Mutations in a minibinder against a bacterial ECF transporter S component

The starting design was an 87-residue minibinder that laid two helices across a mostly helical, largely hydrophobic surface of a bacterial ECF transporter S component.

Target sequence: MRLSVKAMTITGAILLGGYAMGGTALLNLIFPPYGDHFLITMSSVYPGYHATRTFGDILVGVCYGATDGAFAGALFTWTYNYFAG

Starting sequence: DEELEKELEMLEDEAFLIIIFAIMTAAEIALLKAIAKEAEDGGGSPGVVPFLEKIIKILQKRLRILLKYLKELVEEQEAVEEILKQQ

Backbone model:
Amino acid sequence: MRLSVKAMTITGAILLGGYAMGGTALLNLIFPPYGDHFLITMSSVYPGYHATRTFGDILVGVCYGATDGAFAGALFTWTYNYFAG
Amino acid sequence: DEELEKELEMLEDEAFLIIIFAIMTAAEIALLKAIAKEAEDGGGSPGVVPFLEKIIKILQKRLRILLKYLKELVEEQEAVEEILKQQ
């Protein structure tokens, strides 16, 4: 049995970009100070991302998170498929 | 104190997210190191090992940052728990 690389890449992008980065940033905007520590941490991880409660910075964070999730999803799926034969 | 308990819940949520990113990053480093070893042993393409090592260095830096902030956040959680214990 093999997993679809495309499907897992998209899944990773949605989970990390949409839920982790986007969801936290939106809750931070609506209910400050929720998520400040996490978002400040990610501003150190992602060059050019800033934890400011602005829509532009939220979009940058979502894009970085989606890229990270896509990379992780692809890498893990390729590894799984290699061992699954 | 309900306000302090809510603060602790927020800190726990944030720690969980940092832990997830740290575990993911650590797993990526381990897999890329294994791939680089296979490429080196199997006579892979000349540019593959240096390319993978560059990515590994970036991910190692990310992991150090994630763990640094996780430690600071855990220390804050402990401080809040101590305040709640004294009430």
């Amino acid at each position: 049995m093999r997993l679809s690389v495309k499907a897992m890449t998209i899944t990773g992008a949605i989970l990390l970009g949409g839920y982790a980065m986007g969801g936290t940033a939106l809750l931070n905007l609506i209910f400050p100070p929720y998520g400040d520590h996490f978002l400040i941490t990610m501003s150190s991880v992602y060059p050019g991302y800033h934890a400011t409660r602005t829509f532009g910075d939220i979009l940058v964070g979502v894009c970085y998170g989606a890229t990270d999730g896509a990379f992780a999803g692809a890498l893990f799926t390729w590894t799984y498929n290699y061992f699954a034969g | 104190d309900e306000e302090l308990e809510k603060e602790l819940e927020m800190l726990e949520d944030e720690a969980f997210l940092i832990i997830i990113f740290a575990i993911m990053t650590a797993a990526e480093i381990a897999l890329l190191k294994a791939i680089a070893k296979e490429a080196e042993d199997g006579g892979g393409s000349p540019g593959v090992v240096p390319f993978l090592e560059k990515i590994i260095k970036i991910l190692q830096k990310r992991l150090r940052i994630l763990l640094k902030y996780l430690k600071e956040l855990v220390e804050e959680q402990e401080a809040v728990e101590e305040i709640l214990k004294q009430q």

All structures and binding outcomes described here were computed rather than measured. The binder's first helix ran from the target's loop at Pro33 to Gly35, past Phe38, to the target patch around Leu75 and Phe76. The second helix met target His37, Thr41, Ser44 and Val45 and formed a salt bridge with target Asp68. Each round mutated the parent, meaning the best design so far, and was compared with it.

In round 1, L17M brought no appreciable change in predicted binding. Leucine in this first-helix position had rested on target Thr24 and Phe38. Methionine, similarly hydrophobic, kept Phe38 and reached Ala20 instead of Thr24, while binder Ile18 lost contact with Phe38. The parent was retained.

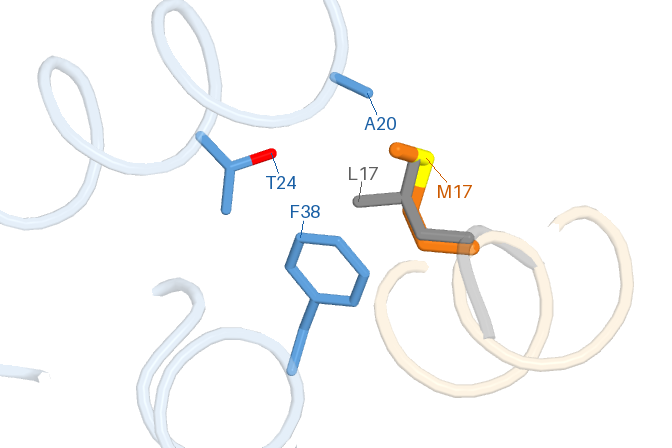
L17M, with the old side chain in gray, the new one in orange and target Ala20, Thr24 and Phe38 in blue. In every panel, a dashed line is a polar contact in that particular model; the text counts only contacts that most of the models share.

Round 2 combined E14L, F21Q, I55V and Y69F, and the predicted interaction lost much of its strength. The variant could not be placed reliably and was dropped. It removed the hydrogen-bonding groups of binder Glu14 and Tyr69 and put a polar amide where Phe21 had lain among target Leu16, Ala20, Phe38 and Met42. No single mutation could be blamed.

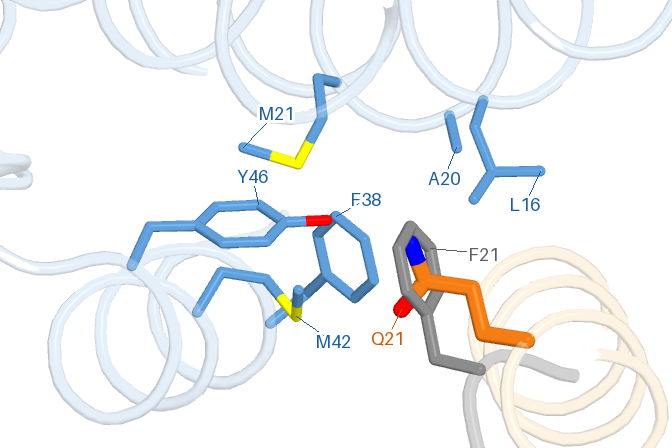
F21Q beside target Leu16, Ala20, Phe38 and Met42.

With E14D in round 3, predicted binding strength grew. Glutamate had hydrogen-bonded to the backbone of target Asp36, His37 and Phe38. Aspartate kept only the His37 bond but still lay against Gly35, His37 and Phe38. A shorter carboxylate may suit the start of this target helix while giving up less flexibility, although the contacts alone did not explain the gain. This variant became the parent.

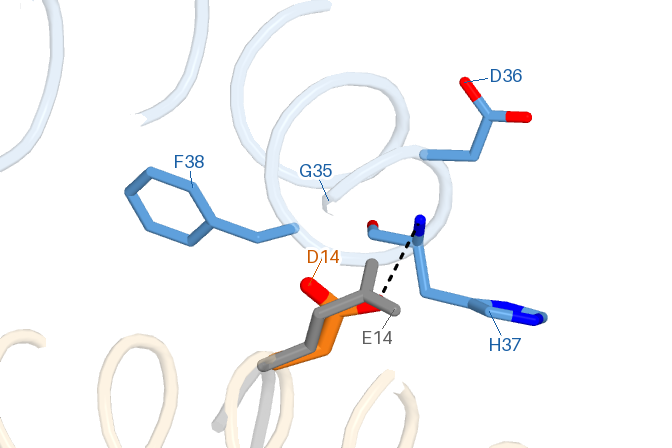
E14D beside target Gly35, Asp36, His37 and Phe38.

In round 4, M24V neither tightened nor loosened the modelled grip. Methionine had touched target Leu16 and Ala72, whereas valine touched Phe76. Binder Phe21, Glu28 and Leu32 picked up contacts that may have offset the smaller side chain. Met24 was kept.

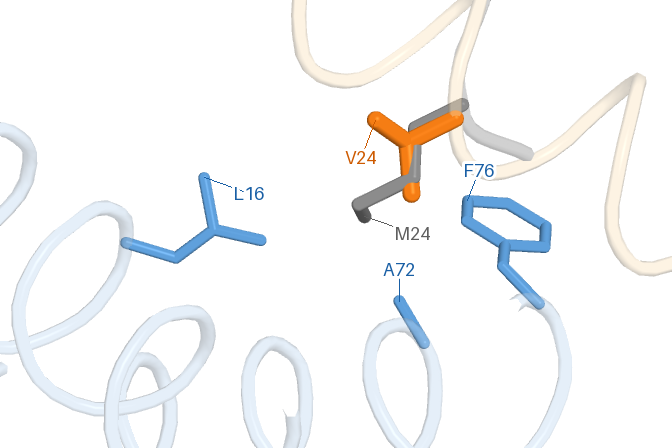
M24V with target Leu16, Ala72 and Phe76.

For L11N in round 5, binding was expected to be on par with the parent's. Leucine had leaned on target His37 and asparagine only grazed it, suggesting that this contact contributed little. Binder Leu17 also lost target Thr24, and the parent stood.

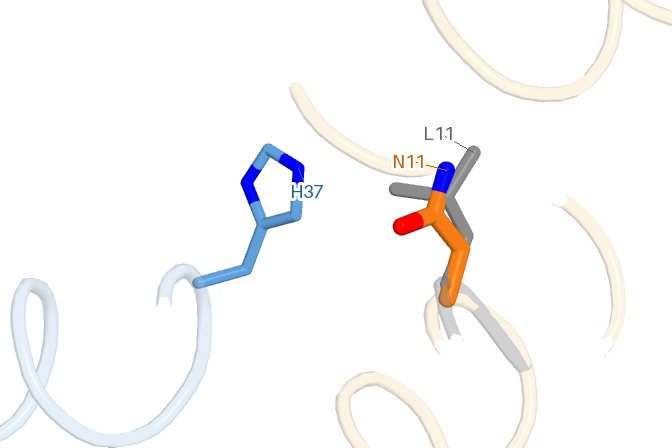
L11N beside target His37.

In round 6, E76Y was modelled as a binder equivalent to the parent and was not adopted. In the parent, Glu76 of the second helix scarcely reached target His37, and the larger aromatic ring did no more.

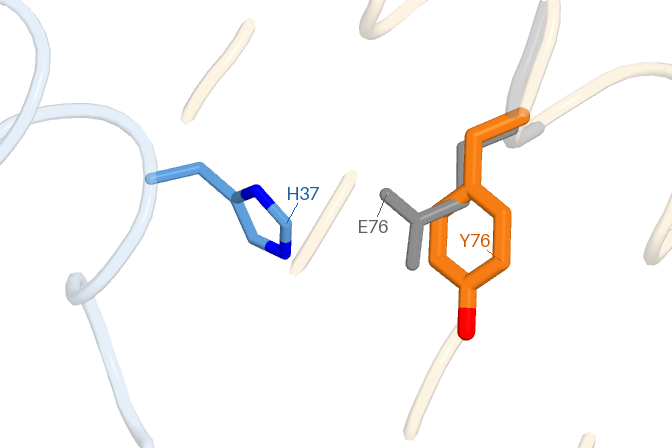
E76Y beside target His37.

Round 7 introduced D13N, D14S, F21E and Y69F, a large predicted regression that was discarded. Asn13 lost the hydrogen bond to target Tyr34, Ser14 bonded to the backbone of target Phe38 instead of His37, and Phe69 could not bond to target Ser44. Glu21 kept only Met42 of its hydrophobic target partners and, along with binder Glu28, lay near target Asp68. Lost packing and repulsion between acids were plausible causes, though neither was isolated.

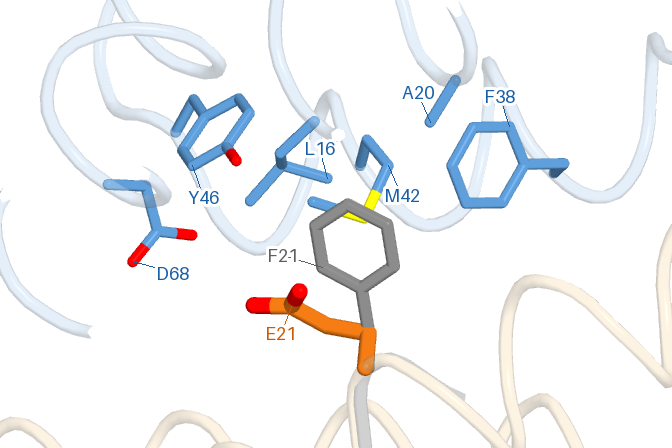
F21E with target Leu16, Ala20, Phe38, Met42 and Asp68.

With E76L in round 8, the predicted interaction kept the parent's strength. Leucine, like glutamate and tyrosine, only brushed target His37, so the position appeared peripheral. Glu76 remained.

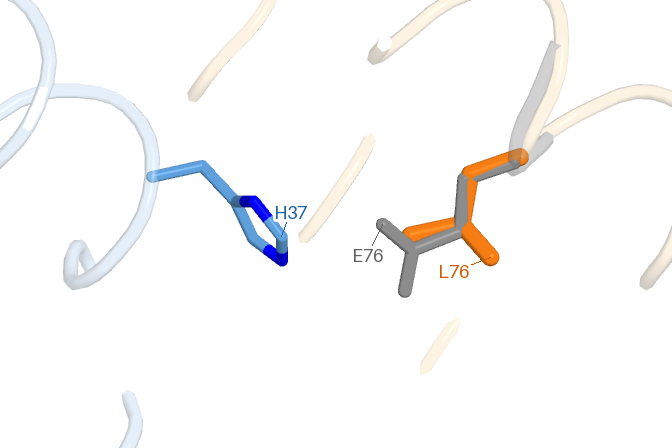
E76L beside target His37.

For L73P in round 9, predicted binding strength shrank sharply. Proline still touched target His37, which gained contact with binder Tyr69 and lost it with Leu11. Because proline lacks a backbone amide hydrogen, it may have distorted the second helix. Leu73 was kept.

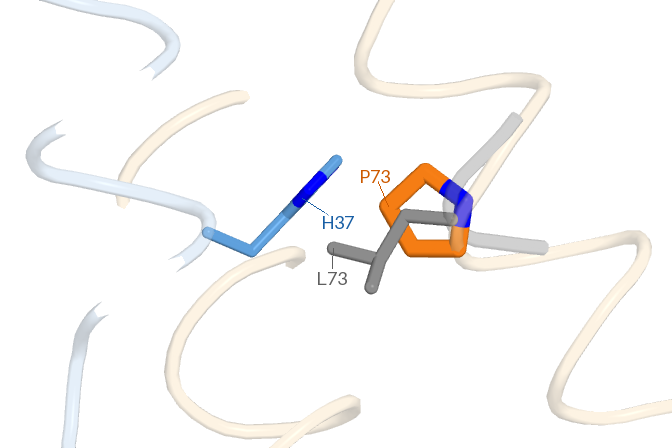
L73P beside target His37.

In round 10, Y69W left the modelled grip about as tight as before. Like tyrosine, tryptophan lay against target Thr41 and hydrogen-bonded to Ser44, while its other packing shifted from Ser44 to Ile40. The two polar aromatics seemed interchangeable, and Tyr69 stayed.

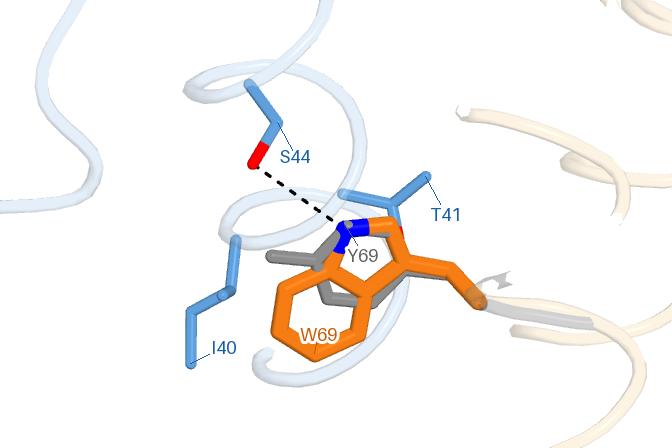
Y69W with target Ile40, Thr41 and Ser44.

For I18A in round 11, binding was expected to be far weaker than the parent's. Isoleucine had sat against target Phe38 and Thr41, and with alanine no dependable bound arrangement emerged. This single mutation suggested that hydrophobic bulk here anchored the first helix, and Ile18 was retained.

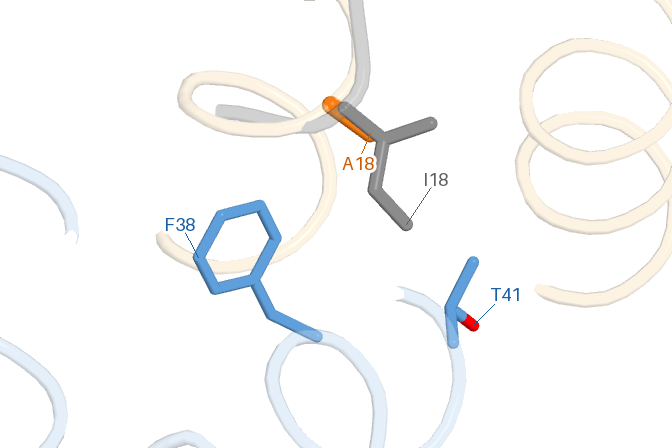
I18A with target Phe38 and Thr41.

In round 12, L73K was modelled as a severely compromised binder and was rejected. Lysine preserved the contact with target His37 and added a hydrogen bond to it. Binder Leu17 lost target Thr24, but that had been harmless in round 5, so the contacts did not explain the result. Together with L73P, it suggested a need for a residue that is both nonpolar and helix-forming.

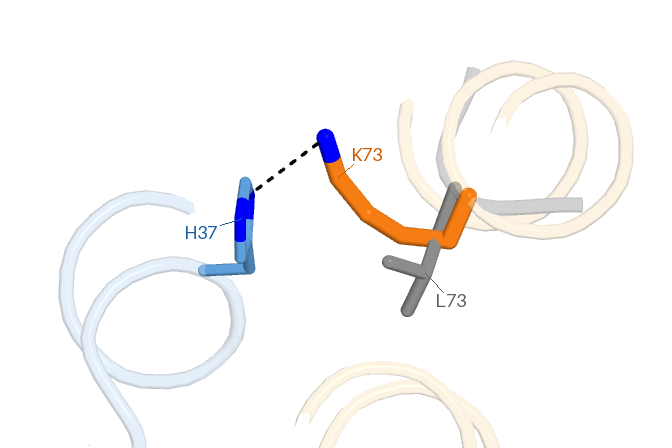
L73K beside target His37.

Round 13 combined D14K, I18L, F21G and Y69L, a large predicted regression with no reliable placement on the target. The mutations reversed the charge near the backbone of target His37, reshaped or removed side chains facing Phe38, and deleted the hydroxyl bonded to Ser44. Their effects could not be separated, and none was kept.

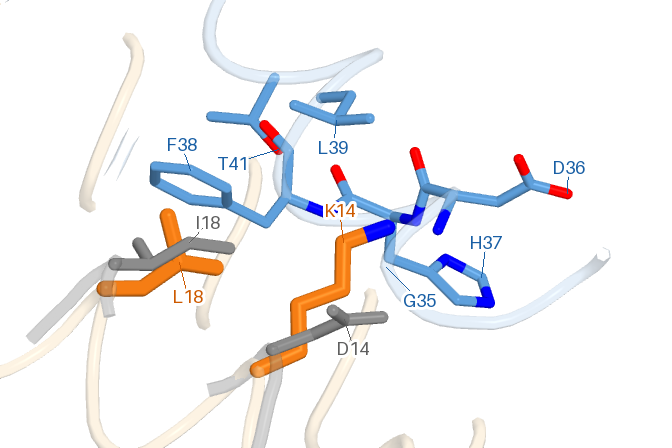
D14K and I18L, laid onto the parent's pose, with target Gly35, His37, Phe38 and Thr41.

With D14E, I18T, A27Q and E76D in round 14, the predicted interaction lost a great deal of strength, and the parent stood. Glu14 recovered its original backbone bonds, while Gln27 and Asp76 only skimmed target Phe76 and His37, respectively. The smaller, polar Thr18 lost target Thr41 and hardly reached Phe38. That echoed I18A, but the variant also undid the favorable E14D, so the cause may have been shared.

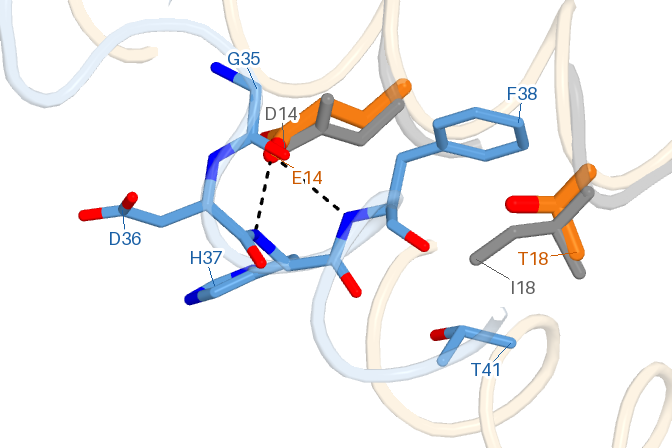
D14E and I18T with target Gly35, Asp36, His37, Phe38 and Thr41.

For F16A, M24I, R62K and Y69N in round 15, predicted binding strength persisted. Position 16 made no lasting contact before or after, and Ile24 kept target Leu16 but not Ala72. Lys62, still positive, preserved the salt bridge to target Asp68 and the contact with Val45. Asn69 hydrogen-bonded to target Thr41 instead of Ser44, so a ring appeared dispensable there, at least in this combination. The parent was unchanged.

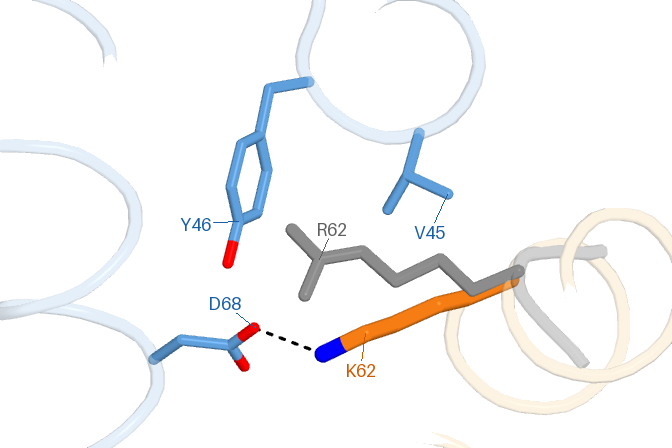
R62K with target Val45, Tyr46 and Asp68.

In round 16, E28I loosened the modelled grip. Isoleucine met target Phe71, Ala72 and Leu75 just as glutamate had, so the contacts offered no explanation. Its branching close to the backbone may have fitted the helix less well, despite the nonpolar surroundings. Glu28 was kept.

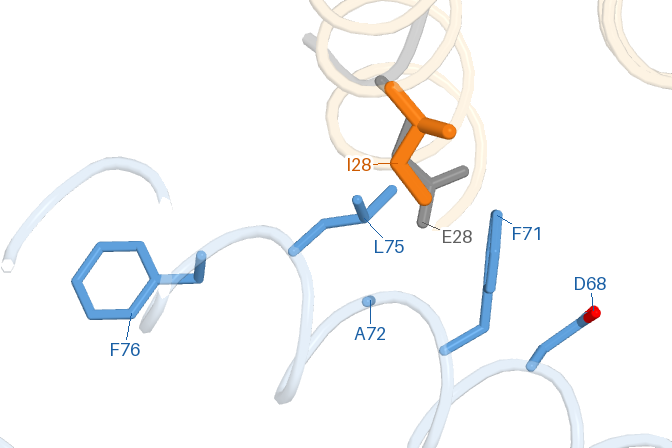
E28I with target Phe71, Ala72 and Leu75.

Round 17 introduced K6V, L11N, L31I and K71S, a predicted improvement that became the new parent. Ile31 kept leucine's contacts with target Leu75 and Thr79 and added Phe76. Asn11, neutral on its own earlier, again only grazed target His37, and positions 6 and 71 had no consistent target contact before or after. Better hydrophobic packing at position 31 was a plausible contributor, but it could not be separated from the other changes, including the removal of two lysines.

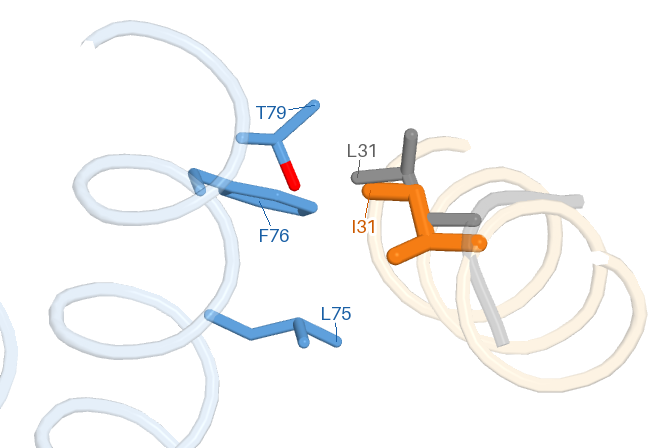
L31I with target Leu75, Phe76 and Thr79.

In round 18, the variant with D14L, L17Y, Y69N and L73Y was modelled as a much poorer binder, with no trustworthy position on the target. It lost the carboxylate bonded to target His37 and put bulkier rings where leucines had met target Phe38 and His37. Either change could have disrupted the fit, and the set was discarded.

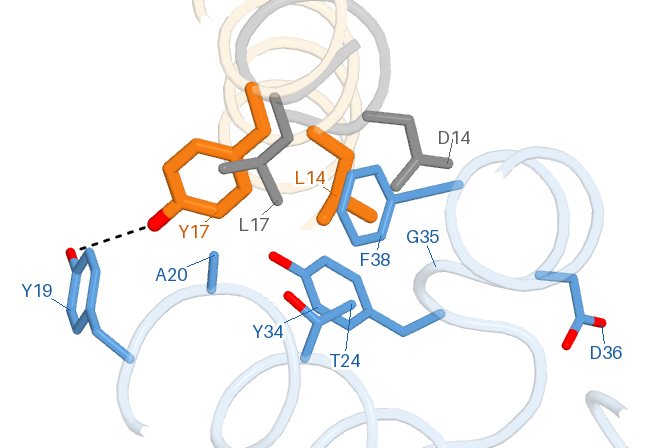
D14L and L17Y with target Ala20, Thr24, Gly35 and Phe38.

In round 19, V74L made no appreciable difference to predicted binding and was not adopted. Unlike neighboring binder Leu73, neither side chain consistently engaged the target.

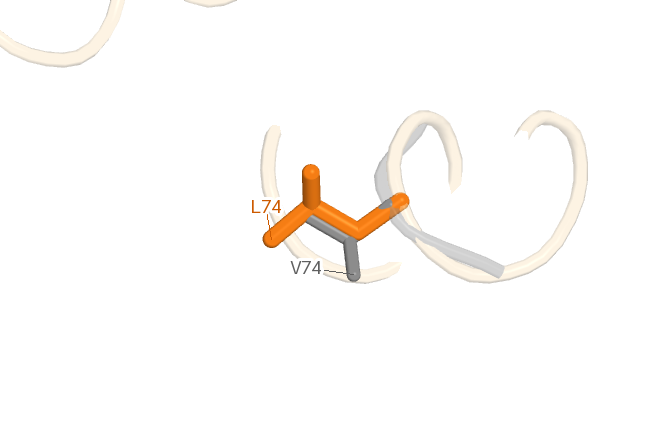
V74L, with no target residue close enough to be drawn.

The best design was the round 17 variant, which carried K6V, L11N, E14D, L31I and K71S. It had a confidently modelled interface and was predicted to bind better than the starting design.

Final sequence: DEELEVELEMNEDDAFLIIIFAIMTAAEIAILKAIAKEAEDGGGSPGVVPFLEKIIKILQKRLRILLKYLSELVEEQEAVEEILKQQ

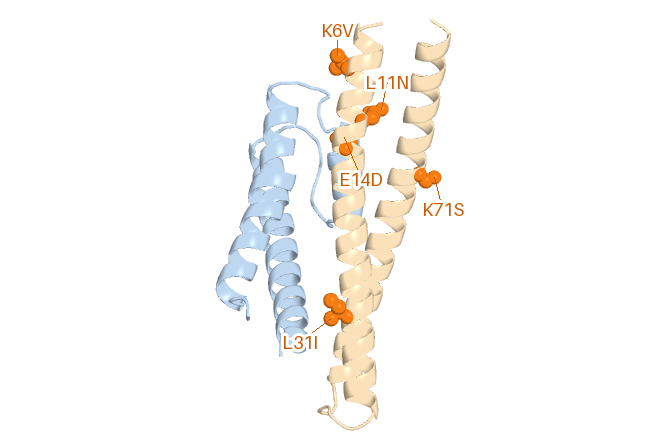
The final complex, with the target in pale blue, the binder in pale orange and side chains that differ from the start as orange spheres.

Against this target, the predictions favor a hydrophobic face on the binder's first helix: Ile18 against target Phe38 and Thr41, probably an aromatic at position 21 among target Leu16, Ala20, Phe38 and Met42, and an aliphatic residue at 31 against target Leu75 and Phe76. They prefer aspartate to glutamate at binder position 14, beside the backbone of target His37, and glutamate to isoleucine at 28. On the second helix they favor leucine at 73 and are consistent with a positive residue at 62 facing target Asp68 and a hydrogen-bonding side chain at 69. Binder positions 11, 17, 24, 74 and 76 tolerated the single substitutions tried. The predictions argue against shrinking Ile18 or placing proline or lysine at 73 and, on the evidence of combined mutations only, against removing the acid at 14 or the ring at 21.